Designing a minibinder against the Spo0A C-terminal domain

This site poses a problem of mixed chemistry: hydrophobic side chains lie among charged ones, so a binder has to cover a greasy patch while accommodating the charges at its rim. The target is a sporulation initiation factor Spo0A C-terminal domain-containing protein from Fournierella sp., and the binder has 69 residues. All structures and binding effects here are predicted by computation, not measured in a laboratory.

Target sequence: MNEQTYEQQLDRMLAELSVSKRLFGYPMLRRAVLLVAERPALIGAVTKELYPLVAAEFGMVPHQVEGAIRRALVSAWEKGDKMVQKVYFDHTISEKRGRPTNSEFIADLAERLRSGRVF

Starting binder: MPREGETEEEREERIRRKREKMRELMQEYEEYLRAIGLDPEDVSASSSLPGGFTAEELEERFFDYLESQ

In silico complex, binder last:
């Protein structure tokens, strides 16, 4: 029922974070976030369960999914607005790490979808 | 992802087309990498390559190339 609303909200968040729609990782990241929003336990089994599910949907192998998502996030982090990134990931970013991991990025966005817009 | 009013057969065909489109695009990307002297397996395994390219930059350049076609 809420999947189309989740998709619209997710596309807005990805645009705010400067994740480019044309990259291989965009549709894979988008799908990964939607899956975790529906089934939060998947974030505890990213390599064993989440990536294989996404990979099957796109006819890929799990390591290709991981790499495509990572490249999309690296590009977004380099090109994106630092203040927007801080708003999204302030509680996730350490002073030395910078970019969140794939799992952290996915978990954060999925939680924002499930909460219906956090303050 | 199921869509309202979609039969099981329509869903399976939509997924099949999505997979085929992704496979074709990946093949074009691999051909692009080989054309510029890179081994797709090396690019896939590393985000940092000799010669000053990153895997992210190569993907961006590929899509710039496609848009110029």
């Amino acid at each position: 029922m809420n999947e189309q609303t989740y998709e619209q909200q997710l596309d807005r968040m990805l645009a705010e974070l400067s994740v480019s729609k044309r990259l291989f990782g965009y549709p894979m990241l988008r799908r990964a976030v939607l899956l975790v929003a529906e089934r939060p336990a998947l974030i505890g089994a990213v390599t064993k369960e989440l990536y294989p599910l996404v990979a099957a949907e796109f006819g890929m192998v799990p390591h290709q999914v991981e790499g495509a998502i990572r490249r999309a996030l690296v590009s977004a982090w380099e090109k994106g607005d630092k203040m927007v990134q801080k708003v999204y990931f302030d509680h996730t970013i350490s002073e030395k790490r910078g970019r969140p991991t794939n799992s952290e990025f996915i978990a954060d966005l999925a939680e924002r979808l499930r909460s219906g817009r956090v303050f | 992802m199921p869509r309202e009013g979609e039969t099981e057969e329509e869903r399976e065909e939509r997924i099949r087309r999505k997979r085929e489109k992704m496979r074709e695009l990946m093949q074009e990307y691999e051909e692009y990498l080989r054309a510029i002297g890179l081994d797709p397996e090396d690019v896939s395994a590393s985000s940092s390559l000799p010669g000053g390219f990153t895997a992210e930059e190569l993907e961006e350049r590929f899509f710039d190339y496609l848009e110029s076609q």

The binder's first and third helices meet around the target's Phe24. The first also reaches the target's Glu57, Phe58 and Met60, while the third lies against its Arg22, Leu23, Arg71 and Lys79. Each design is made from the best design so far, initially the starting binder. Replacements are always in the binder.

With Leu25 to Phe, the binder is predicted to associate with the target far less readily than the starting design does. Leu25, in the first helix, rests against the target's Phe24, and the variant has no reliable bound structure. An aromatic ring may be too bulky here, so leucine stays.

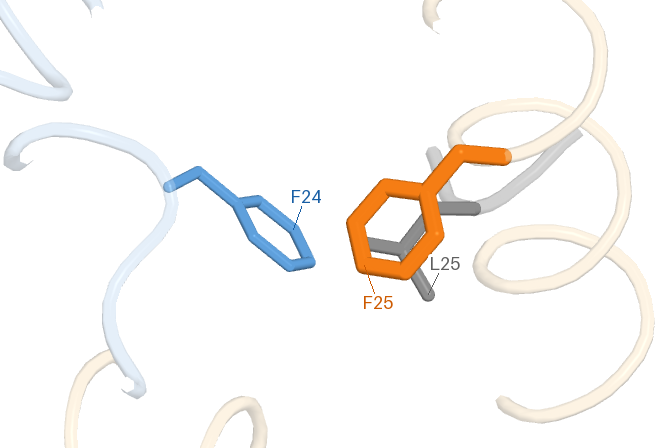
Leu25 to Phe beside the target's Phe24, with the old side chain gray, the new one orange and target residues blue, as in all close-ups. Here and below, any dashes link polar atoms that lie close in one sampled model; a bond that most other predictions lack is treated as absent in the text.

Lys18 to Glu with Glu59 to Lys, compared with the best design so far, leaves a large predicted advantage with the latter. Lys18 forms a salt bridge with the target's Glu57, and Glu59 forms one with its Arg71. The variant cannot be placed with confidence. Both reversals would bring like charges together, though their effects cannot be separated.

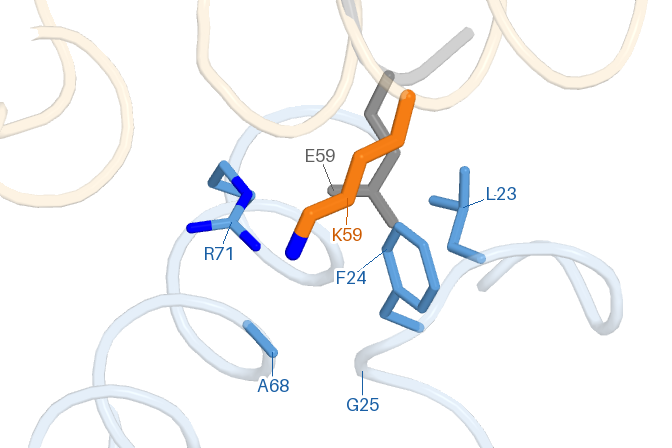
Glu59 to Lys, overlaid on the earlier design's pose, with target Leu23, Phe24 and Arg71.

Introduced together, Leu25 to Trp and Glu59 to Asp severely compromise predicted affinity, and no convincing complex emerges. Tryptophan may crowd the target's Phe24. Aspartate keeps the charge but may be too short to copy Glu59, which both pairs with the target's Arg71 and hydrogen-bonds to the Phe24 backbone. Either replacement could be responsible.

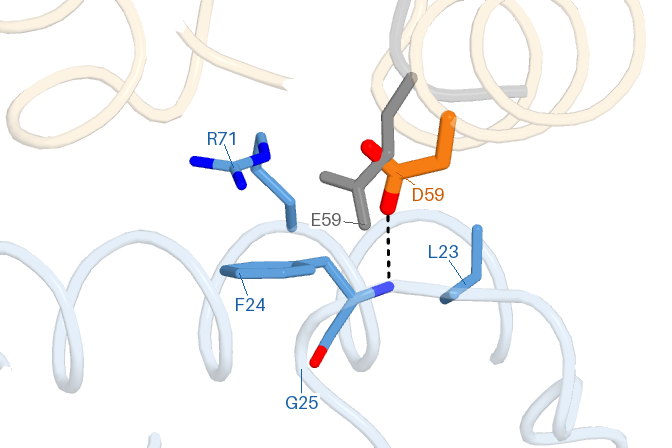
Glu59 to Asp with target Leu23, Phe24, Gly25 and Arg71.

The Arg19 to Phe variant is predicted to bind much more weakly. Arg19, in the first helix, hydrogen-bonds to the backbone of the target's Ala56 and lies against Phe58 and Gly59. The variant's position is uncertain, but a rigid ring with no hydrogen-bond donor is plausibly a poor match for exposed backbone.

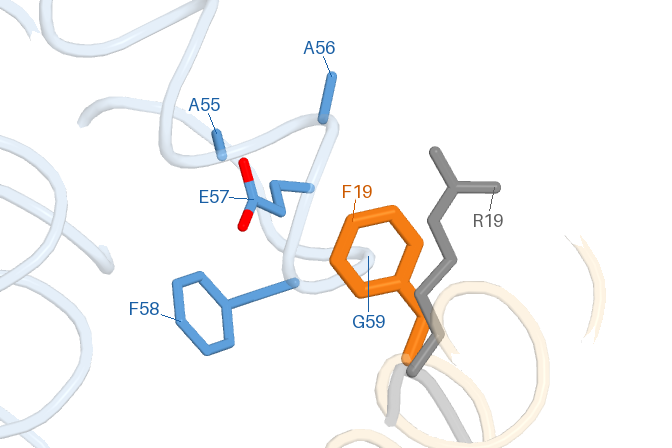
Arg19 to Phe, overlaid on the earlier design's pose, near target Ala56, Phe58 and Gly59.

With Phe63 to Asn, modelled association is far less favorable. Phe63, in the third helix, covers the target's Arg22, Leu23 and Phe24, whereas the asparagine variant finds no dependable binding position. A small polar amide probably cannot replace that broad nonpolar face.

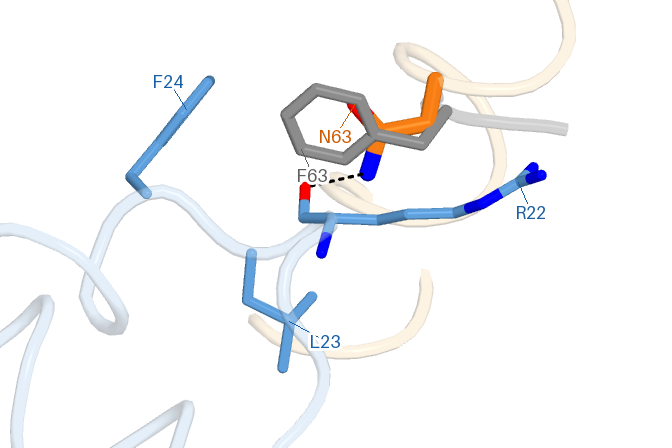
Phe63 to Asn with target Arg22, Leu23 and Phe24.

Set against the best design so far, Glu4 to Arg with Met26 to Lys has the predicted advantage. In the binder's opening loop, Glu4 has no steady contact, while Arg4 grazes the target's Asn2. Met26 touches the target's Phe24 and Met60, and Lys26 keeps only Phe24. Elsewhere, the binder's Leu25 loses contact with Phe24, and its Glu60 trades a salt bridge to Arg22 for packing there and a hydrogen bond to Ser20. These shifts do not single out a cause. Both replacements are carried forward.

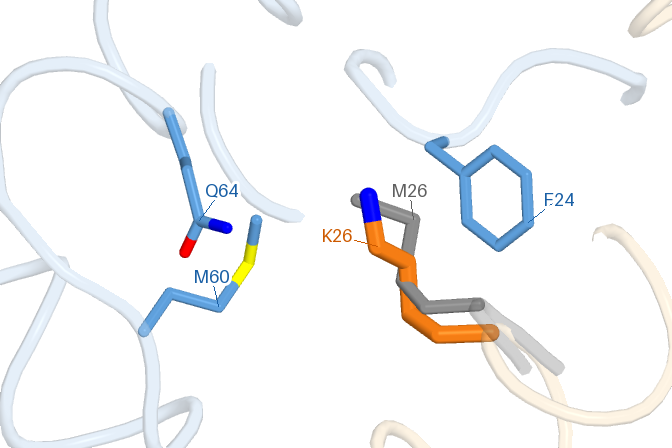
Met26 to Lys with target Phe24, Met60 and Gln64.

Introducing Arg19 to Lys and Met22 to Tyr roughly conserves predicted affinity. Lys19 touches the target's Gly59 but lacks arginine's bond to Ala56 and its contact with Phe58. Tyr22 keeps Phe58 and reaches Pro27, giving up methionine's contacts with Phe24, Met28 and Met60. Neighbors may compensate, since the binder's Leu25 regains Phe24, Arg23 meets Gly59, and Lys26 shifts from Phe24 to Met60. Neither replacement is kept.

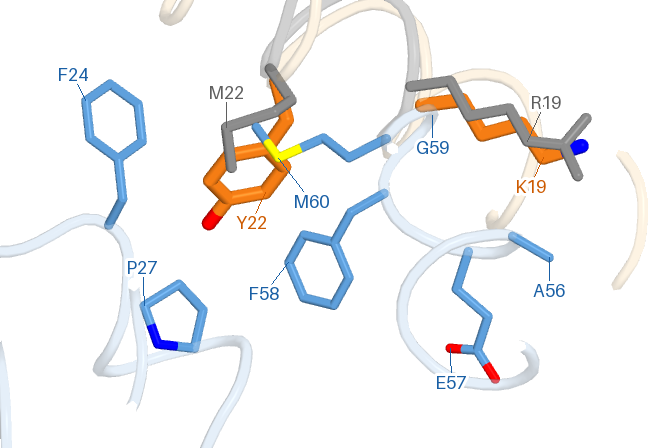
Met22 to Tyr and Arg19 to Lys with target Phe24, Pro27, Ala56, Phe58, Gly59 and Met60.

All told, the Arg11 to Phe variant is expected to bind about as well as the best design so far. Neither side chain at this first-helix position steadily touches the target, so the ring has nothing there to cover. The binder's Ile15 gains contact with Glu57 and its Lys26 loses Phe24. Arg11 stays.

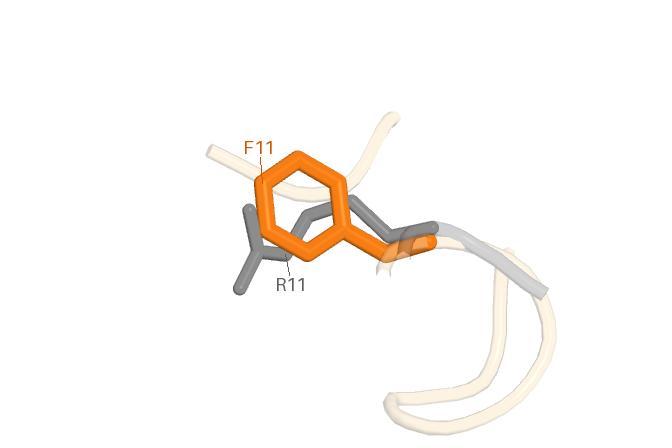
Arg11 to Phe, with no target residue close enough to draw.

With Lys18 to Arg and Glu59 to Asp, the binder is predicted to associate far less readily. Both keep their charges, yet no trustworthy complex shows whether the bridges to the target's Glu57 and Arg71 survive. Asp59 has now appeared in two much weaker predictions, which suggests that length matters, although it is never tested alone.

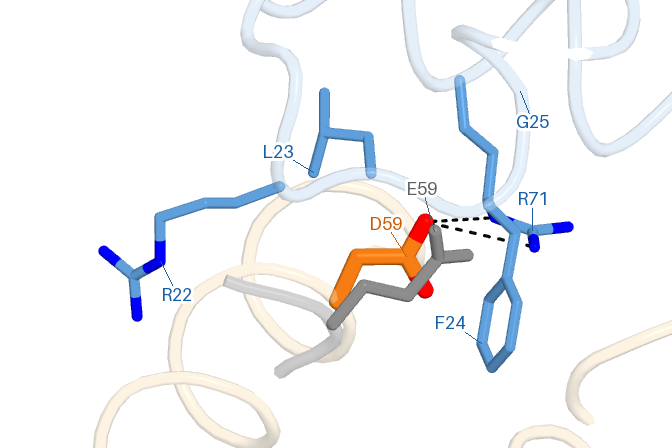
Glu59 to Asp with target Arg22, Leu23, Phe24 and Arg71.

Between Glu59 to Trp and the best design so far, the prediction strongly favors the latter. The variant has no clear binding position. Tryptophan offers nonpolar surface to the target's Leu23 and Phe24, but cannot pair with Arg71 or accept a backbone hydrogen bond as glutamate can. This lone replacement supports a specific need for Glu59.

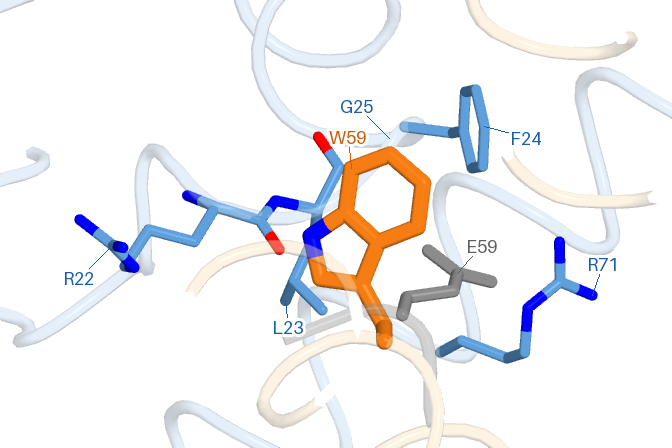
Glu59 to Trp, overlaid on the earlier design's pose, with target Leu23, Phe24 and Arg71.

Introduced into the third helix, Glu56 to Gln improves predicted affinity. Both side chains lie against the target's Arg71 and Ser75, so the contacts do not explain the gain. Glu56 makes no salt bridge there, and a neutral amide may be easier to shield from water beside the acidic Glu59 and Glu60 of the binder. Gln56 is carried forward.

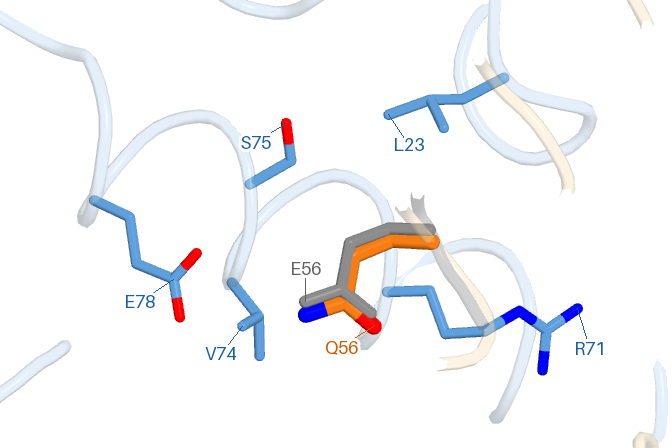
Glu56 to Gln with target Arg71, Val74, Ser75 and Glu78.

Taken together, Lys26 to Phe and Glu60 to Lys give much weaker predicted binding. Phe26 touches the target's Phe24 and Met60, as Lys26 does in the current model. Glu60, however, forms a salt bridge with the target's Lys79, and Lys60 puts a positive charge beside it. Repulsion is the likelier cause, though Phe26 may contribute.

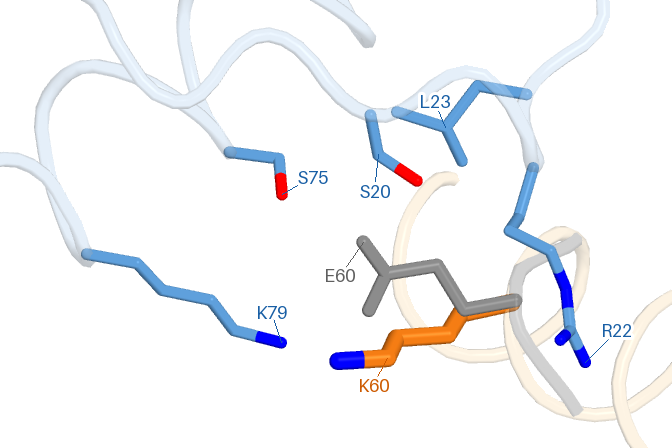
Glu60 to Lys with target Arg22, Leu23, Ser75 and Lys79.

The variant with Pro2 to Asn and Phe63 to Asp is predicted to engage the target far less readily, and its placement is unresolved. Pro2 only brushes the target's Glu3, whereas Phe63 covers Arg22, Leu23 and Phe24. Given the Asn63 result, losing the ring probably matters more, even with Arg22 nearby to attract an aspartate.

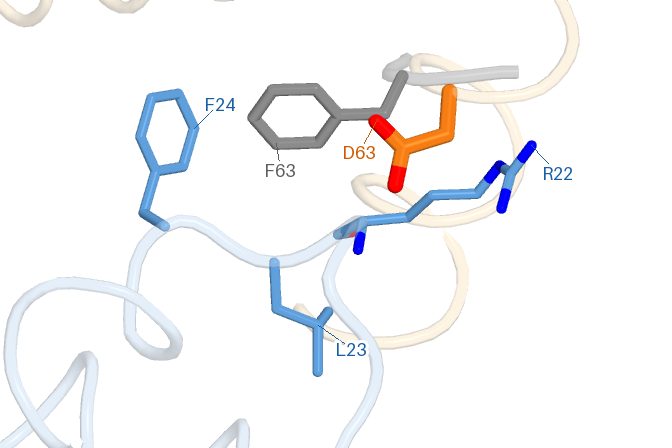
Phe63 to Asp, overlaid on the earlier design's pose, with target Arg22, Leu23 and Phe24.

Ala55 to Pro against the best design so far is roughly a predicted tie. Alanine makes glancing contact with the target's Arg71, and proline sits more fully against it. Proline is often tolerated near the start of a helix, as here, but the added contact brings no evident benefit. Ala55 stays.

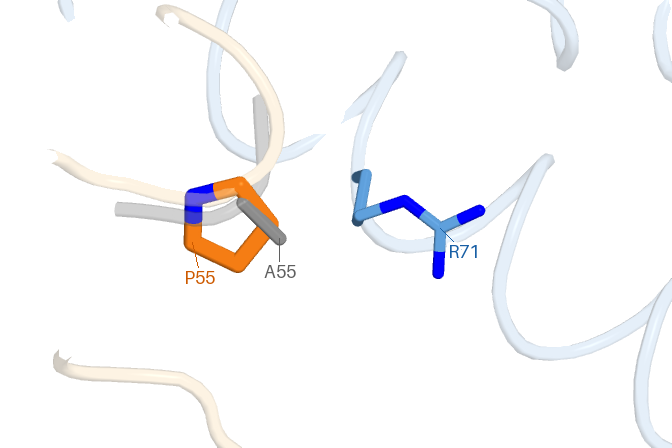
Ala55 to Pro beside target Arg71.

Introducing Asp64 to Ala raises predicted affinity. Asp64, in the third helix, forms a salt bridge with the target's Arg22, which alanine only skims, so the contacts alone do not account for the result. The bridge may be dispensable because the binder's Glu67 can also pair with Arg22, and alanine favors a helix more than aspartate does. Ala64 is carried forward.

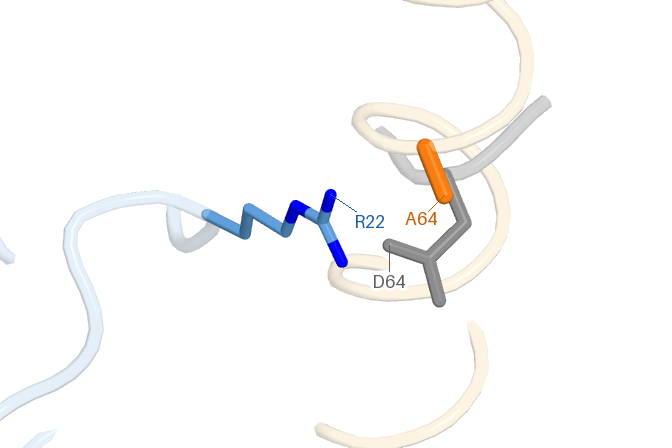
Asp64 to Ala beside target Arg22.

Overall, the variant with Arg3 to Lys and Ile15 to Val is predicted to bind much as before. Position 3 exchanges a faint contact with the target's Glu3 for one with Glu7. Val15 grazes Glu57, as isoleucine does, and also Ala56. These are conservative replacements at the fringe of the interface, and neither is kept.

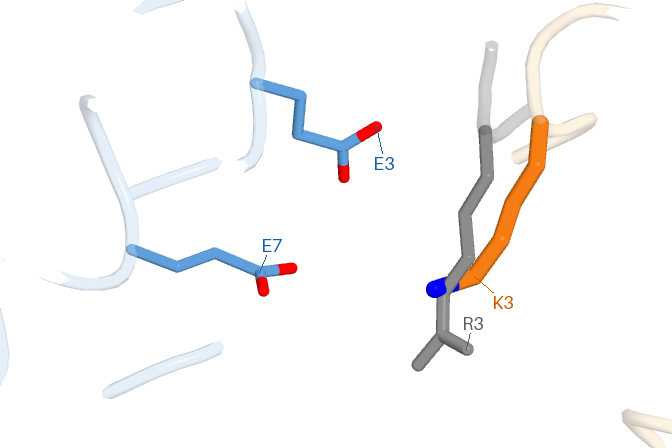
Arg3 to Lys with target Glu3 and Glu7.

With Phe63 to Lys, predicted association is much poorer. Lysine still lies against the target's Arg22 and Phe24 and adds a hydrogen bond to the Arg22 backbone, but loses Leu23. The binder's Gln56 also leaves Arg71, and its Glu60 switches a hydrogen bond from Ser75 to Ser20. As with asparagine and aspartate, a polar group seems unable to stand in for the ring.

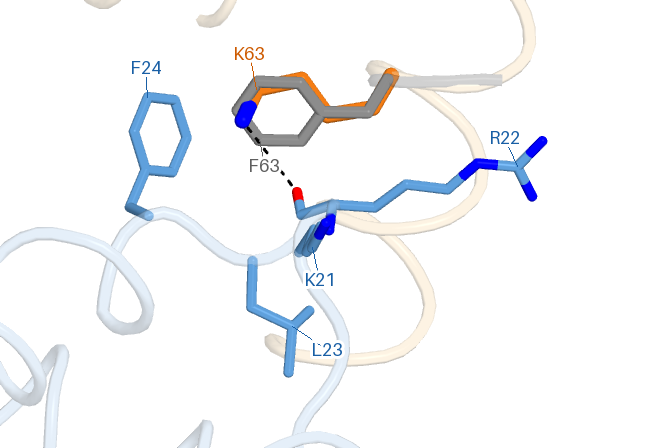
Phe63 to Lys with target Lys21, Arg22, Leu23 and Phe24.

Comparing Tyr29 to Leu with the best design so far gives the latter a wide predicted advantage. Both first-helix side chains touch the target's Phe24, while the binder's Glu60 again switches from Ser75 to Ser20. The contacts hardly explain so large a loss, but tyrosine's flat ring may enclose Phe24 or brace the binder better than leucine.

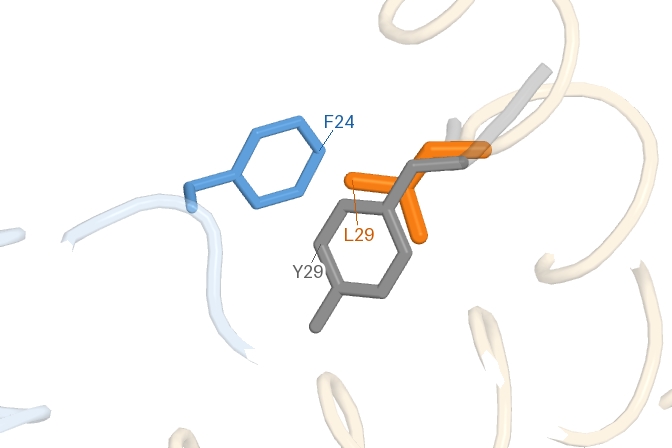
Tyr29 to Leu beside target Phe24.

Introduced into the first helix, Gln27 to Lys leaves predicted affinity essentially unchanged. Neither residue makes lasting contact with the target, and both suit an exposed helix surface. Gln27 stays.

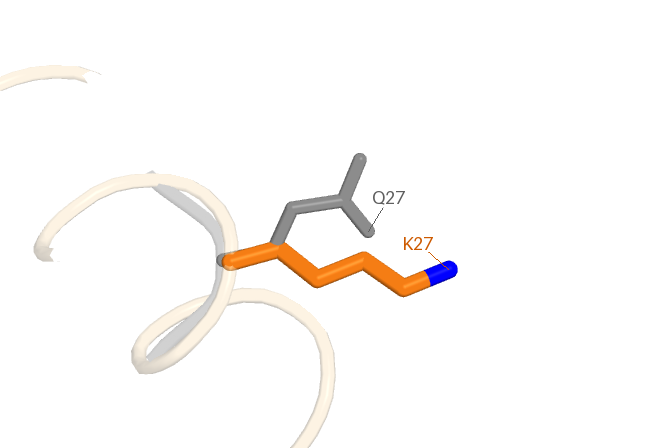
Gln27 to Lys, with no target residue close enough to draw.

The best design overall carries Glu4 to Arg, Met26 to Lys, Glu56 to Gln and Asp64 to Ala. It is predicted to bind far better than the starting design, with a confidently modelled interface.

Final binder: MPRRGETEEEREERIRRKREKMRELKQEYEEYLRAIGLDPEDVSASSSLPGGFTAQELEERFFAYLESQ

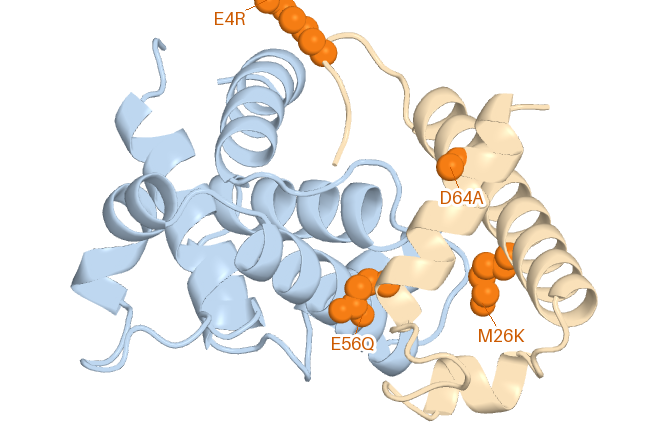
The final complex, with the target pale blue, the binder pale orange and side chains that differ from the start as orange spheres.

The predictions favor a close-fitting nonpolar enclosure for the target's Phe24, formed by the binder's Met22, Leu25, Tyr29, Phe62 and Phe63, with Lys26 alongside. They favor keeping the aromatic rings at 29 and 63 and the modest size of Leu25. Around this core, they favor Glu59 for the target's Arg71 and Phe24 backbone, and a long donor such as Arg19 beside its Ala56 and Gly59. Glu60 facing the target's Lys79 and Lys18 facing its Glu57 also appear valuable, although both were changed only in paired replacements.

At the rim, the predictions favor neutral Gln56 and Ala64 over acids, so an extra negative charge near a target arginine is not automatically helpful. They argue against reversing the paired charges, shortening or enlarging Glu59, placing a ring at 19 or 25, and putting a polar side chain at 63.